# Fitting a minibinder to a bacterial TfoX domain

The target is a bacterial TfoX N-terminal domain-containing protein, or possibly one domain of it.

Target sequence: MTDSSYTDFILEQLEGLGPVRCRAMFGGHGLYADDVFFGIIYNNVLYLKTDGKTVSQYVGQGMRPFQPRPGQTLKNYYEVPTEVLENADRLIEWARKAVAVDDSKK

Starting 66-residue minibinder: SPEAELALSFPEALIAIASAERGGVPPEDIDVAAPPKGTLSDDEFERALRQMPRYFDIHREALRRQ

A model of the two together, with the target as the first chain:
């Protein structure tokens, strides 16, 4: 599957989320809903933003955090399991939670 | 596509942007053709993710002018 085919598939699956902007970014794509960055497409894999409330659903499916290279891990972005990707209603539910992650808290 | 003309991969761009922000290097001066070195904190990664569209647009526009 080419990068444009995969990206088109993900955007089609996310139509129910509302307007999503997909921006090309140095060999990958960033996903935005109302200017909220919530996802990464890289090498035909979708990663969604997580927090302490949502990460267990990813880990429970055996997913790992996004590791763009050895020694560097984005702890707040996890691969989406195939079963979720293939079910638009589930993908929208998971993506809506990713959009709702509050990055202002420390 | 214009994205194919930029040499850095997504991970390399993240590191280059974060390093440039740390060092005060103007966005147009980062070397998009050479892979950067080093590791980043979680905060540096998150800031670089937010800046990637700006950096991408600057370098894409520079390529169009060539």
């Amino acid at each position: 599957m080419t990068d444009s085919s995969y990206t088109d598939f993900i955007l089609e699956q996310l139509e129910g989320l509302g307007p999503v902007r997909c921006r090309a970014m140095f060999g990958g794509h960033g996903l935005y809903a109302d200017d909220v960055f919530f996802g990464i497409i890289y090498n035909n894999v979708l990663y969604l933003k997580t927090d302490g409330k949502t990460v267990s659903q990813y880990v429970g499916q055996g997913m790992r955090p996004f590791q763009p290279r050895p020694g560097q891990t984005l702890k707040n972005y996890y691969e989406v399991p195939t079963e979720v990707l293939e079910n638009a209603d589930r993908l929208i539910e998971w993506a809506r939670k990713a959009v709702a992650v509050d990055d202002s808290k420390k | 596509s214009p994205e194919a003309e930029l040499a850095l991969s997504f991970p390399e761009a993240l590191i280059a942007i974060a390093s440039a922000e740390r060092g005060g290097v103007p966005p147009e001066d980062i070397d998009v053709a050479a892979p950067p070195k080093g590791t980043l904190s979680d905060d540096e990664f998150e800031r670089a993710l937010r800046q990637m569209p700006r950096y991408f647009d600057i370098h894409r526009e520079a390529l169009r002018r060539q």

The target's site combines strand residues, including Met25, Phe37, Ile40 and Tyr42, with loops carrying Phe26, Phe66, Pro68 and Gln72. All structures and outcomes here are predictions, with no affinity measurements behind them.

Each candidate is made from, and compared with, the working design, meaning the best so far. Initially that is the starting sequence, which cannot be placed reliably on the target.

## The binder's helices

Problem: Pro53, in helix 3, has no assignable contacts. What does P53L do?

Solution: Predicted affinity decreases. Leucine usually suits a helix better than proline, but the pose stays uncertain and offers no explanation.

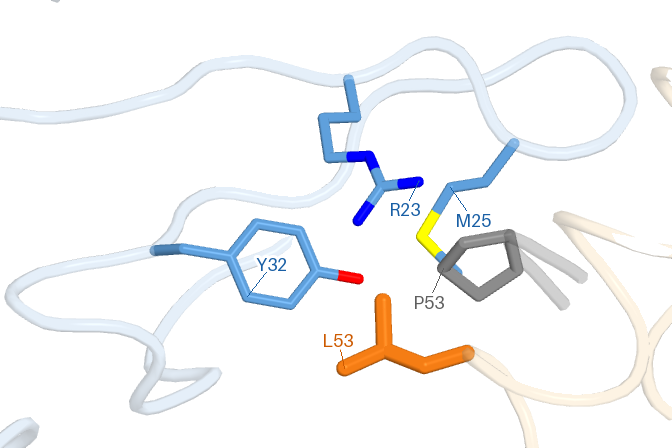
P53L with target Arg23, Met25 and Tyr32, showing the old side chain in gray, the new in orange and target residues in blue. Throughout, dashed lines are the polar contacts of just the one model drawn; the text goes by what most predictions agree on, which may be fewer bonds.

Problem: Glu3 in helix 1 and Phe56 in helix 3 also lack known partners. How does E3Q/F56L fare?

Solution: It scores below the working design and remains unplaced. A charge and a ring vanish together, so neither can be singled out.

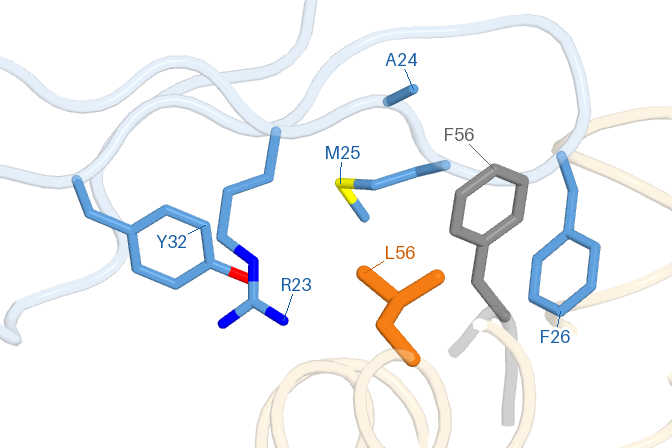
F56L with target residues including Met25 and Phe26.

Problem: F10Y adds a hydroxyl to Phe10 in helix 2, whose contacts are undefined. What follows?

Solution: The modelled interaction gets weaker, with no trustworthy pose to show why.

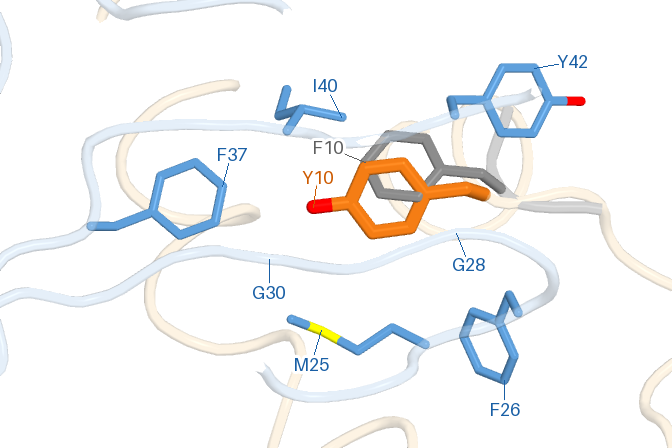
F10Y with target residues including Met25, Ile40 and Tyr42.

Problem: What if F56I gives the unplaced Phe56 a branched aliphatic side chain?

Solution: The candidate is expected to be a weaker binder. Its contacts are unresolved, though hydrophobicity alone may be insufficient here.

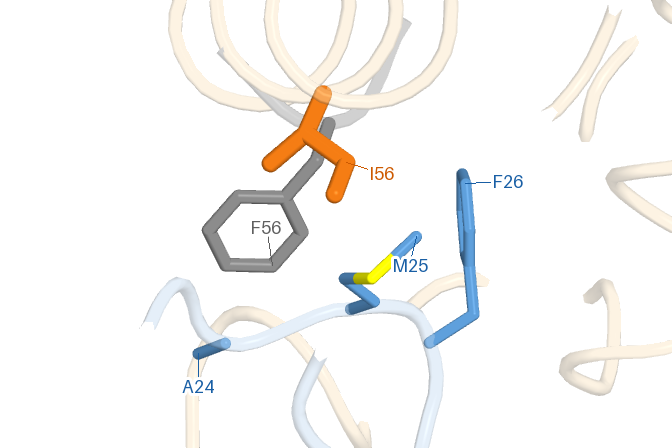
F56I with target Ala24, Met25 and Phe26.

Problem: How about F10H, a smaller, more polar ring for the equally unplaced Phe10?

Solution: This mutation is predicted to be harmful. No dependable pose emerges, but both histidine and tyrosine hint that polarity is unwelcome here.

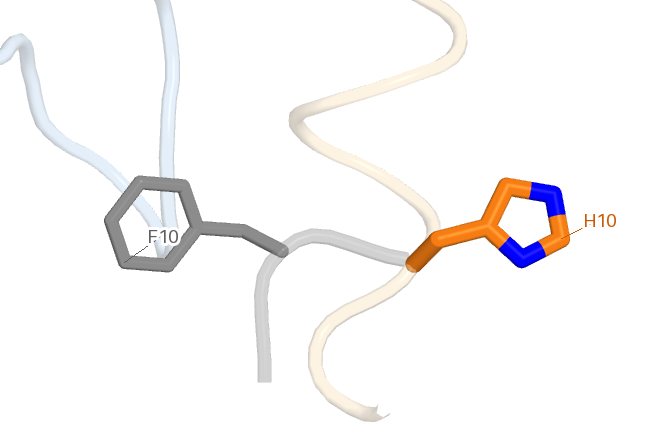
F10H, with the old binder laid onto the new pose and no target residue near enough to draw.

Problem: Ala13 in helix 2 has no established partner. What comes of enlarging it with A13I?

Solution: Predicted affinity decreases. Crowding is conceivable, but the placement is too uncertain to tell.

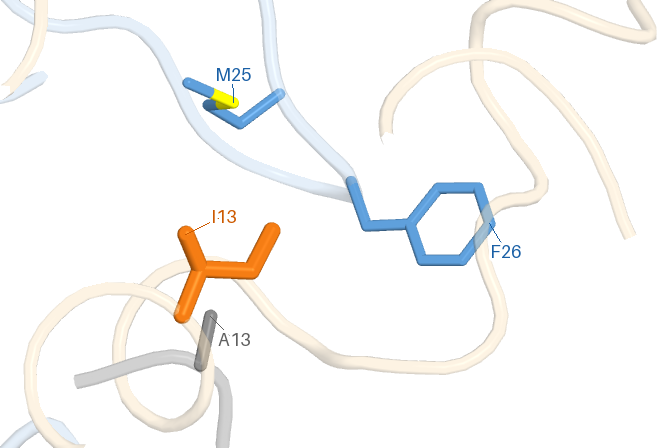
A13I with target Met25 and Phe26.

Problem: P11M exchanges rigid Pro11 in helix 2, contacts unknown, for flexible methionine. Does it matter?

Solution: The candidate scores about level and still lacks a reliable pose. The starting sequence remains the working design.

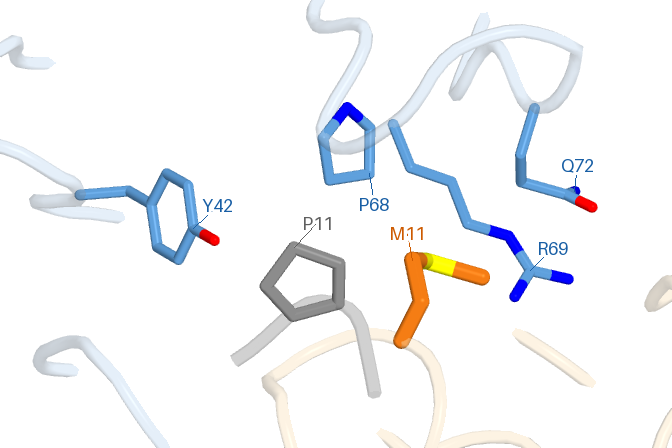
P11M with target Tyr42, Pro68, Arg69 and Gln72.

## The connecting loop and helix 3

Problem: Thr39, in the loop before helix 3, has no defined contacts. What does T39P do?

Solution: Predicted affinity increases greatly, and T39P enters the working design. The binder now takes a credible pose, although Pro39 only grazes target Gln72. Proline restricts the backbone, so it may hold the loop in a shape that lets other residues engage.

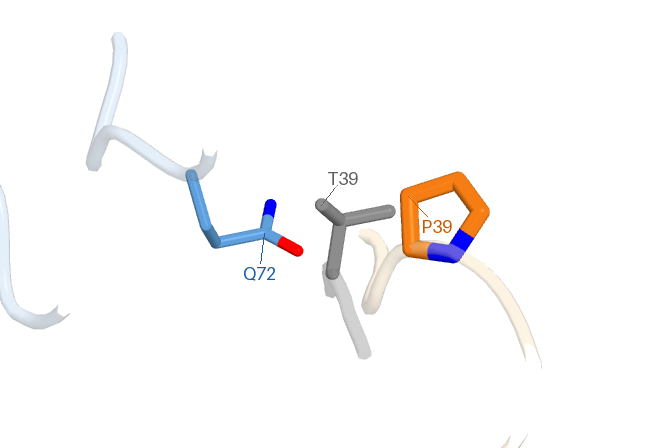
T39P with target Gln72, the old binder laid onto the new pose.

Problem: Arg50 in helix 3 just brushes target Asp103. What happens when R50L removes its charge?

Solution: The mutation is predicted to be harmless but is not kept. Leu50 skims target Phe37, while binder Leu14 gains target Pro68 and binder Glu46 loses its packing against Asp103. These shifts may offset each other.

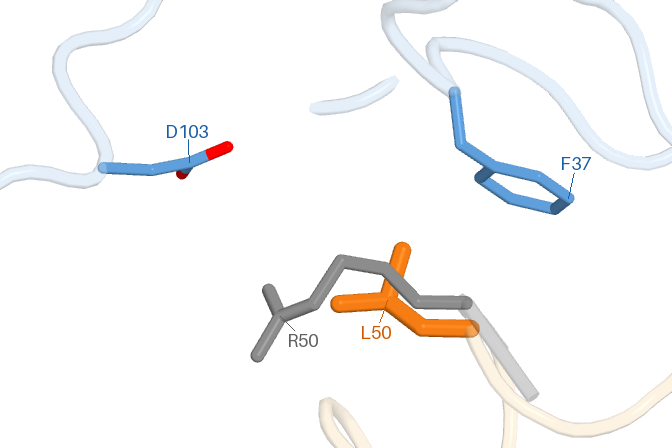
R50L with target Phe37 and Asp103.

## Around the target's aromatic residues

Problem: Binder Phe10 nestles against target Met25, Phe26, Gly28, Ile40 and Tyr42, with a backbone-to-backbone hydrogen bond to Phe26. How does F10W fare?

Solution: The modelled interaction gets much weaker, and the pose becomes unreliable. Tryptophan is probably too bulky. Alongside tyrosine and histidine, it suggests a pocket suited to phenylalanine's size and nonpolar ring.

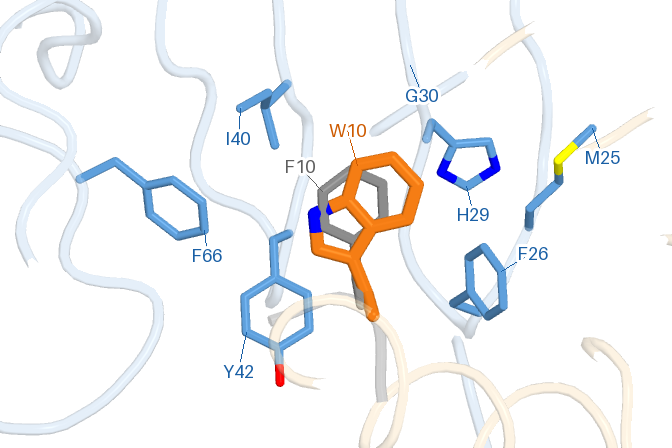
F10W with target residues including Met25, Phe26, Ile40 and Tyr42.

Problem: Tyr55 in helix 3 lightly contacts target Phe26. What if Y55F removes its hydroxyl?

Solution: Predicted affinity is essentially unchanged, so Tyr55 stays. Binder Phe55, Leu8 and His59 settle against Phe26, and binder Lys37 gains a backbone hydrogen bond to target Arg69, while binder Leu14 loses target Phe66. Added contacts need not mean a better prediction.

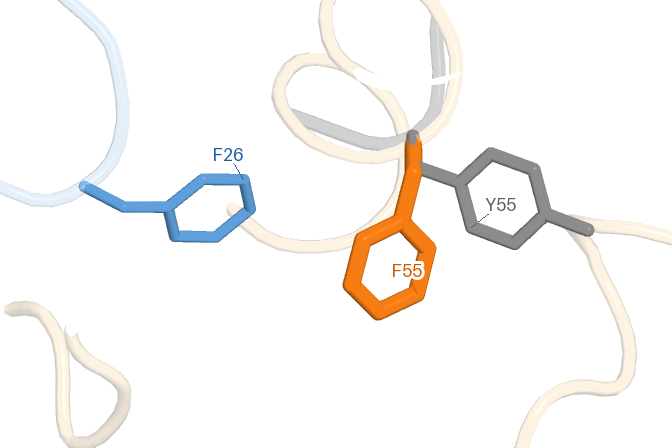
Y55F with target Phe26.

Problem: Leu14 in helix 2 rests against target Phe66 and Leu74. What does L14V bring?

Solution: It scores far below the working design, without a dependable pose. Valine's shorter reach and poorer fit to helices could both contribute.

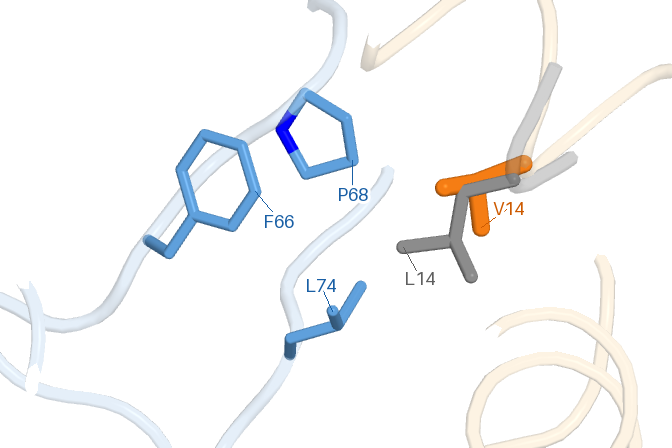
L14V with target Phe66, Pro68 and Leu74.

Problem: Ser9, in the loop before helix 2, grazes target Phe26 and Tyr42. How does S9F fare beside those rings?

Solution: The candidate is expected to be a much weaker binder and cannot be placed with confidence. Perhaps this turn has room only for a small residue.

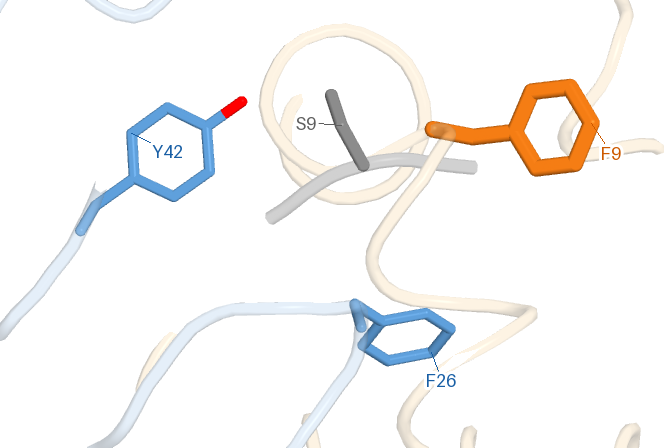
S9F with target Phe26 and Tyr42, the variant laid onto the earlier design's pose.

Problem: Binder Phe56 now lies against target Met25 and Phe26. What is the effect of F56Q?

Solution: Predicted affinity decreases sharply, and the placement turns uncertain. A polar amide probably covers this greasy surface poorly. Since isoleucine also fell short, the ring itself may matter.

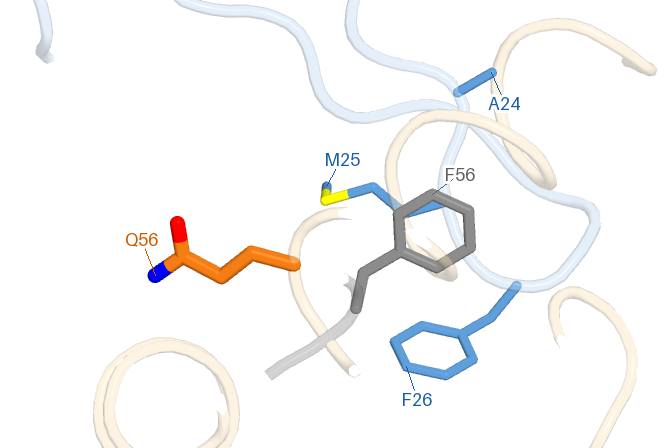
F56Q with target Ala24, Met25 and Phe26, the variant laid onto the earlier design's pose.

Problem: Binder Pro11 sits against target Tyr42 and Pro68. What about P11I?

Solution: It is predicted to be very harmful, leaving no reliable pose. Proline may both fit compactly and help start helix 2. Methionine's earlier neutrality came in a design with no settled pose to lose.

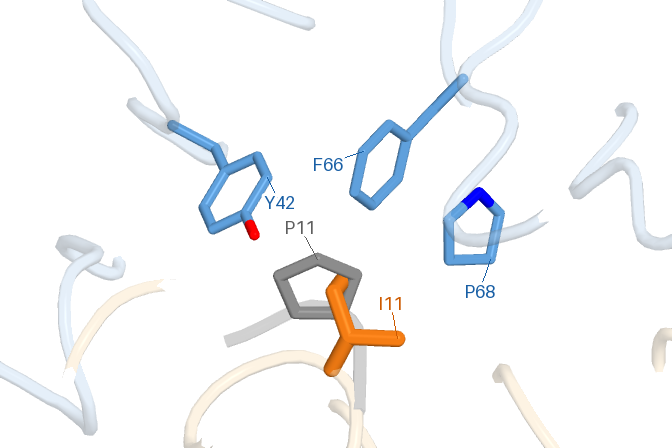
P11I with target Tyr42, Phe66 and Pro68.

Problem: L14Q puts an amide where binder Leu14 meets target Phe66 and Leu74. What results?

Solution: The modelled interaction gets far weaker, and contacts can no longer be assigned. Together with valine, this suggests that the position needs both reach and hydrophobicity.

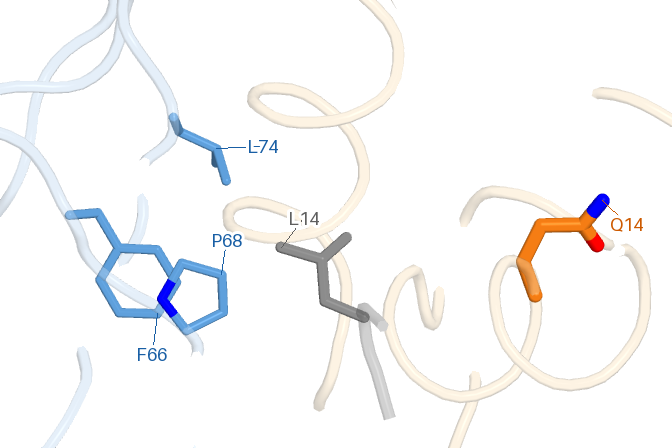
L14Q with target Phe66, Pro68 and Leu74, the variant laid onto the earlier design's pose.

## The flanks of the interface

Problem: Binder loop residue Leu8 brushes target Phe26, while Phe45 in helix 3 leans on target Pro68, Gln72 and Leu74. How does L8F/F45L compare?

Solution: It scores above the working design, and both mutations are kept. Phe8 presses against Phe26, while Leu45 retains only Gln72.

Binder Asp42 gains a salt bridge to target Lys75, binder Phe56 reaches target Ala24, and binder Leu14 trades target Leu74 for Pro68. Binder Glu46 loses its salt bridge to target Lys49 and its packing against Asp103. Aromatic contact or a resettled helix 3 could explain the gain, but neither mutation is tested alone.

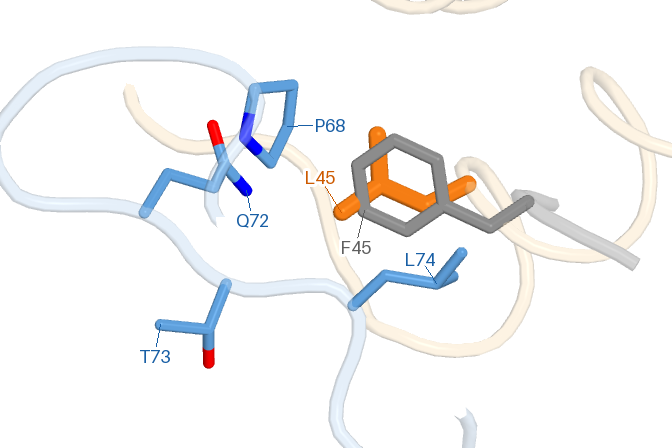
F45L with target Pro68, Gln72, Thr73 and Leu74.

Problem: Glu5 in helix 1 makes no consistent target contact. What does E5F do?

Solution: Predicted affinity increases, and the mutation is kept. Phe5 meets target Phe26, plausibly shielding more of that ring from water. Binder Ser9 settles against target Tyr42, while binder Phe10, Pro53 and Phe56 lose packing against target Phe26, Arg23 and Ala24, respectively.

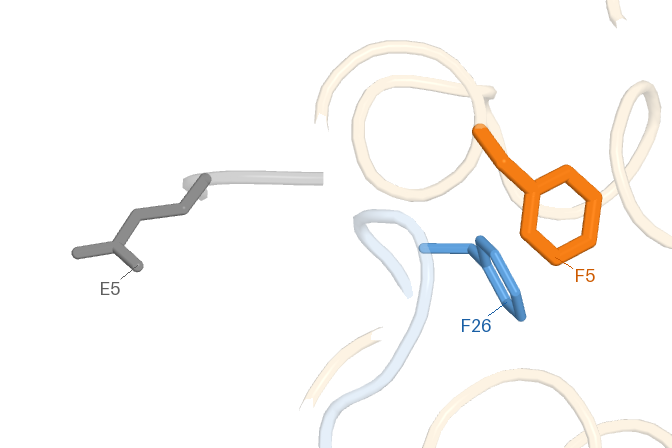
E5F with target Phe26, the old binder laid onto the new pose.

## The whole interface

The best design of the series carries E5F/L8F/T39P/F45L. It scores far above the start and has a confidently predicted interface.

Final sequence: SPEAFLAFSFPEALIAIASAERGGVPPEDIDVAAPPKGPLSDDELERALRQMPRYFDIHREALRRQ

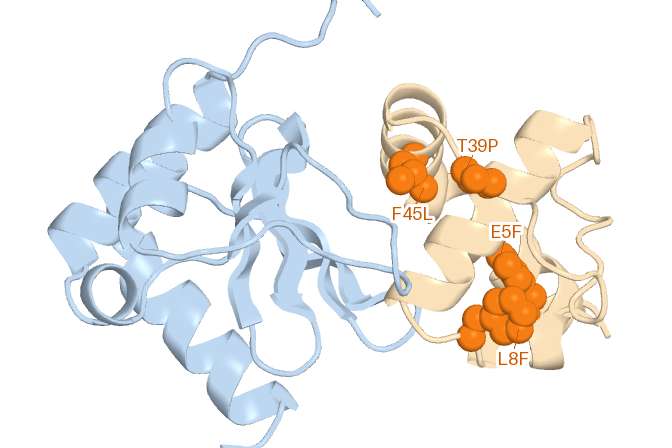
The final complex, with the target pale blue, the binder pale orange and side chains that differ from the start as orange spheres.

The predictions favor hydrophobic cover for target Met25 and Phe26. Binder Met52 and Phe56 touch both, while Phe5 and Ala13 flank Phe26. Position 10 prefers phenylalanine, lodged among target Met25, Gly28, Ile40, Tyr42 and Phe66, with its backbone hydrogen-bonded to that of Phe26. Binder Pro11, Leu14 and Ile15 cover target Pro68, and binder Leu49 meets target Phe37, Ile40 and Tyr77.

Polar contacts complete the modelled fit. Around the favored proline at binder position 39, Lys37 and Gly38 make backbone hydrogen bonds to target Arg69, as binder Leu40 does to target Gln72. The binder's acidic Asp42 and Asp57 pair with target Lys75 and Arg23, and its Glu46 hydrogen-bonds to target Asn76.

The predictions argue against bulk at binder positions 9 and 13, larger or more polar rings at 10, isoleucine at 11, shorter or polar side chains at 14, and losing the ring at 56.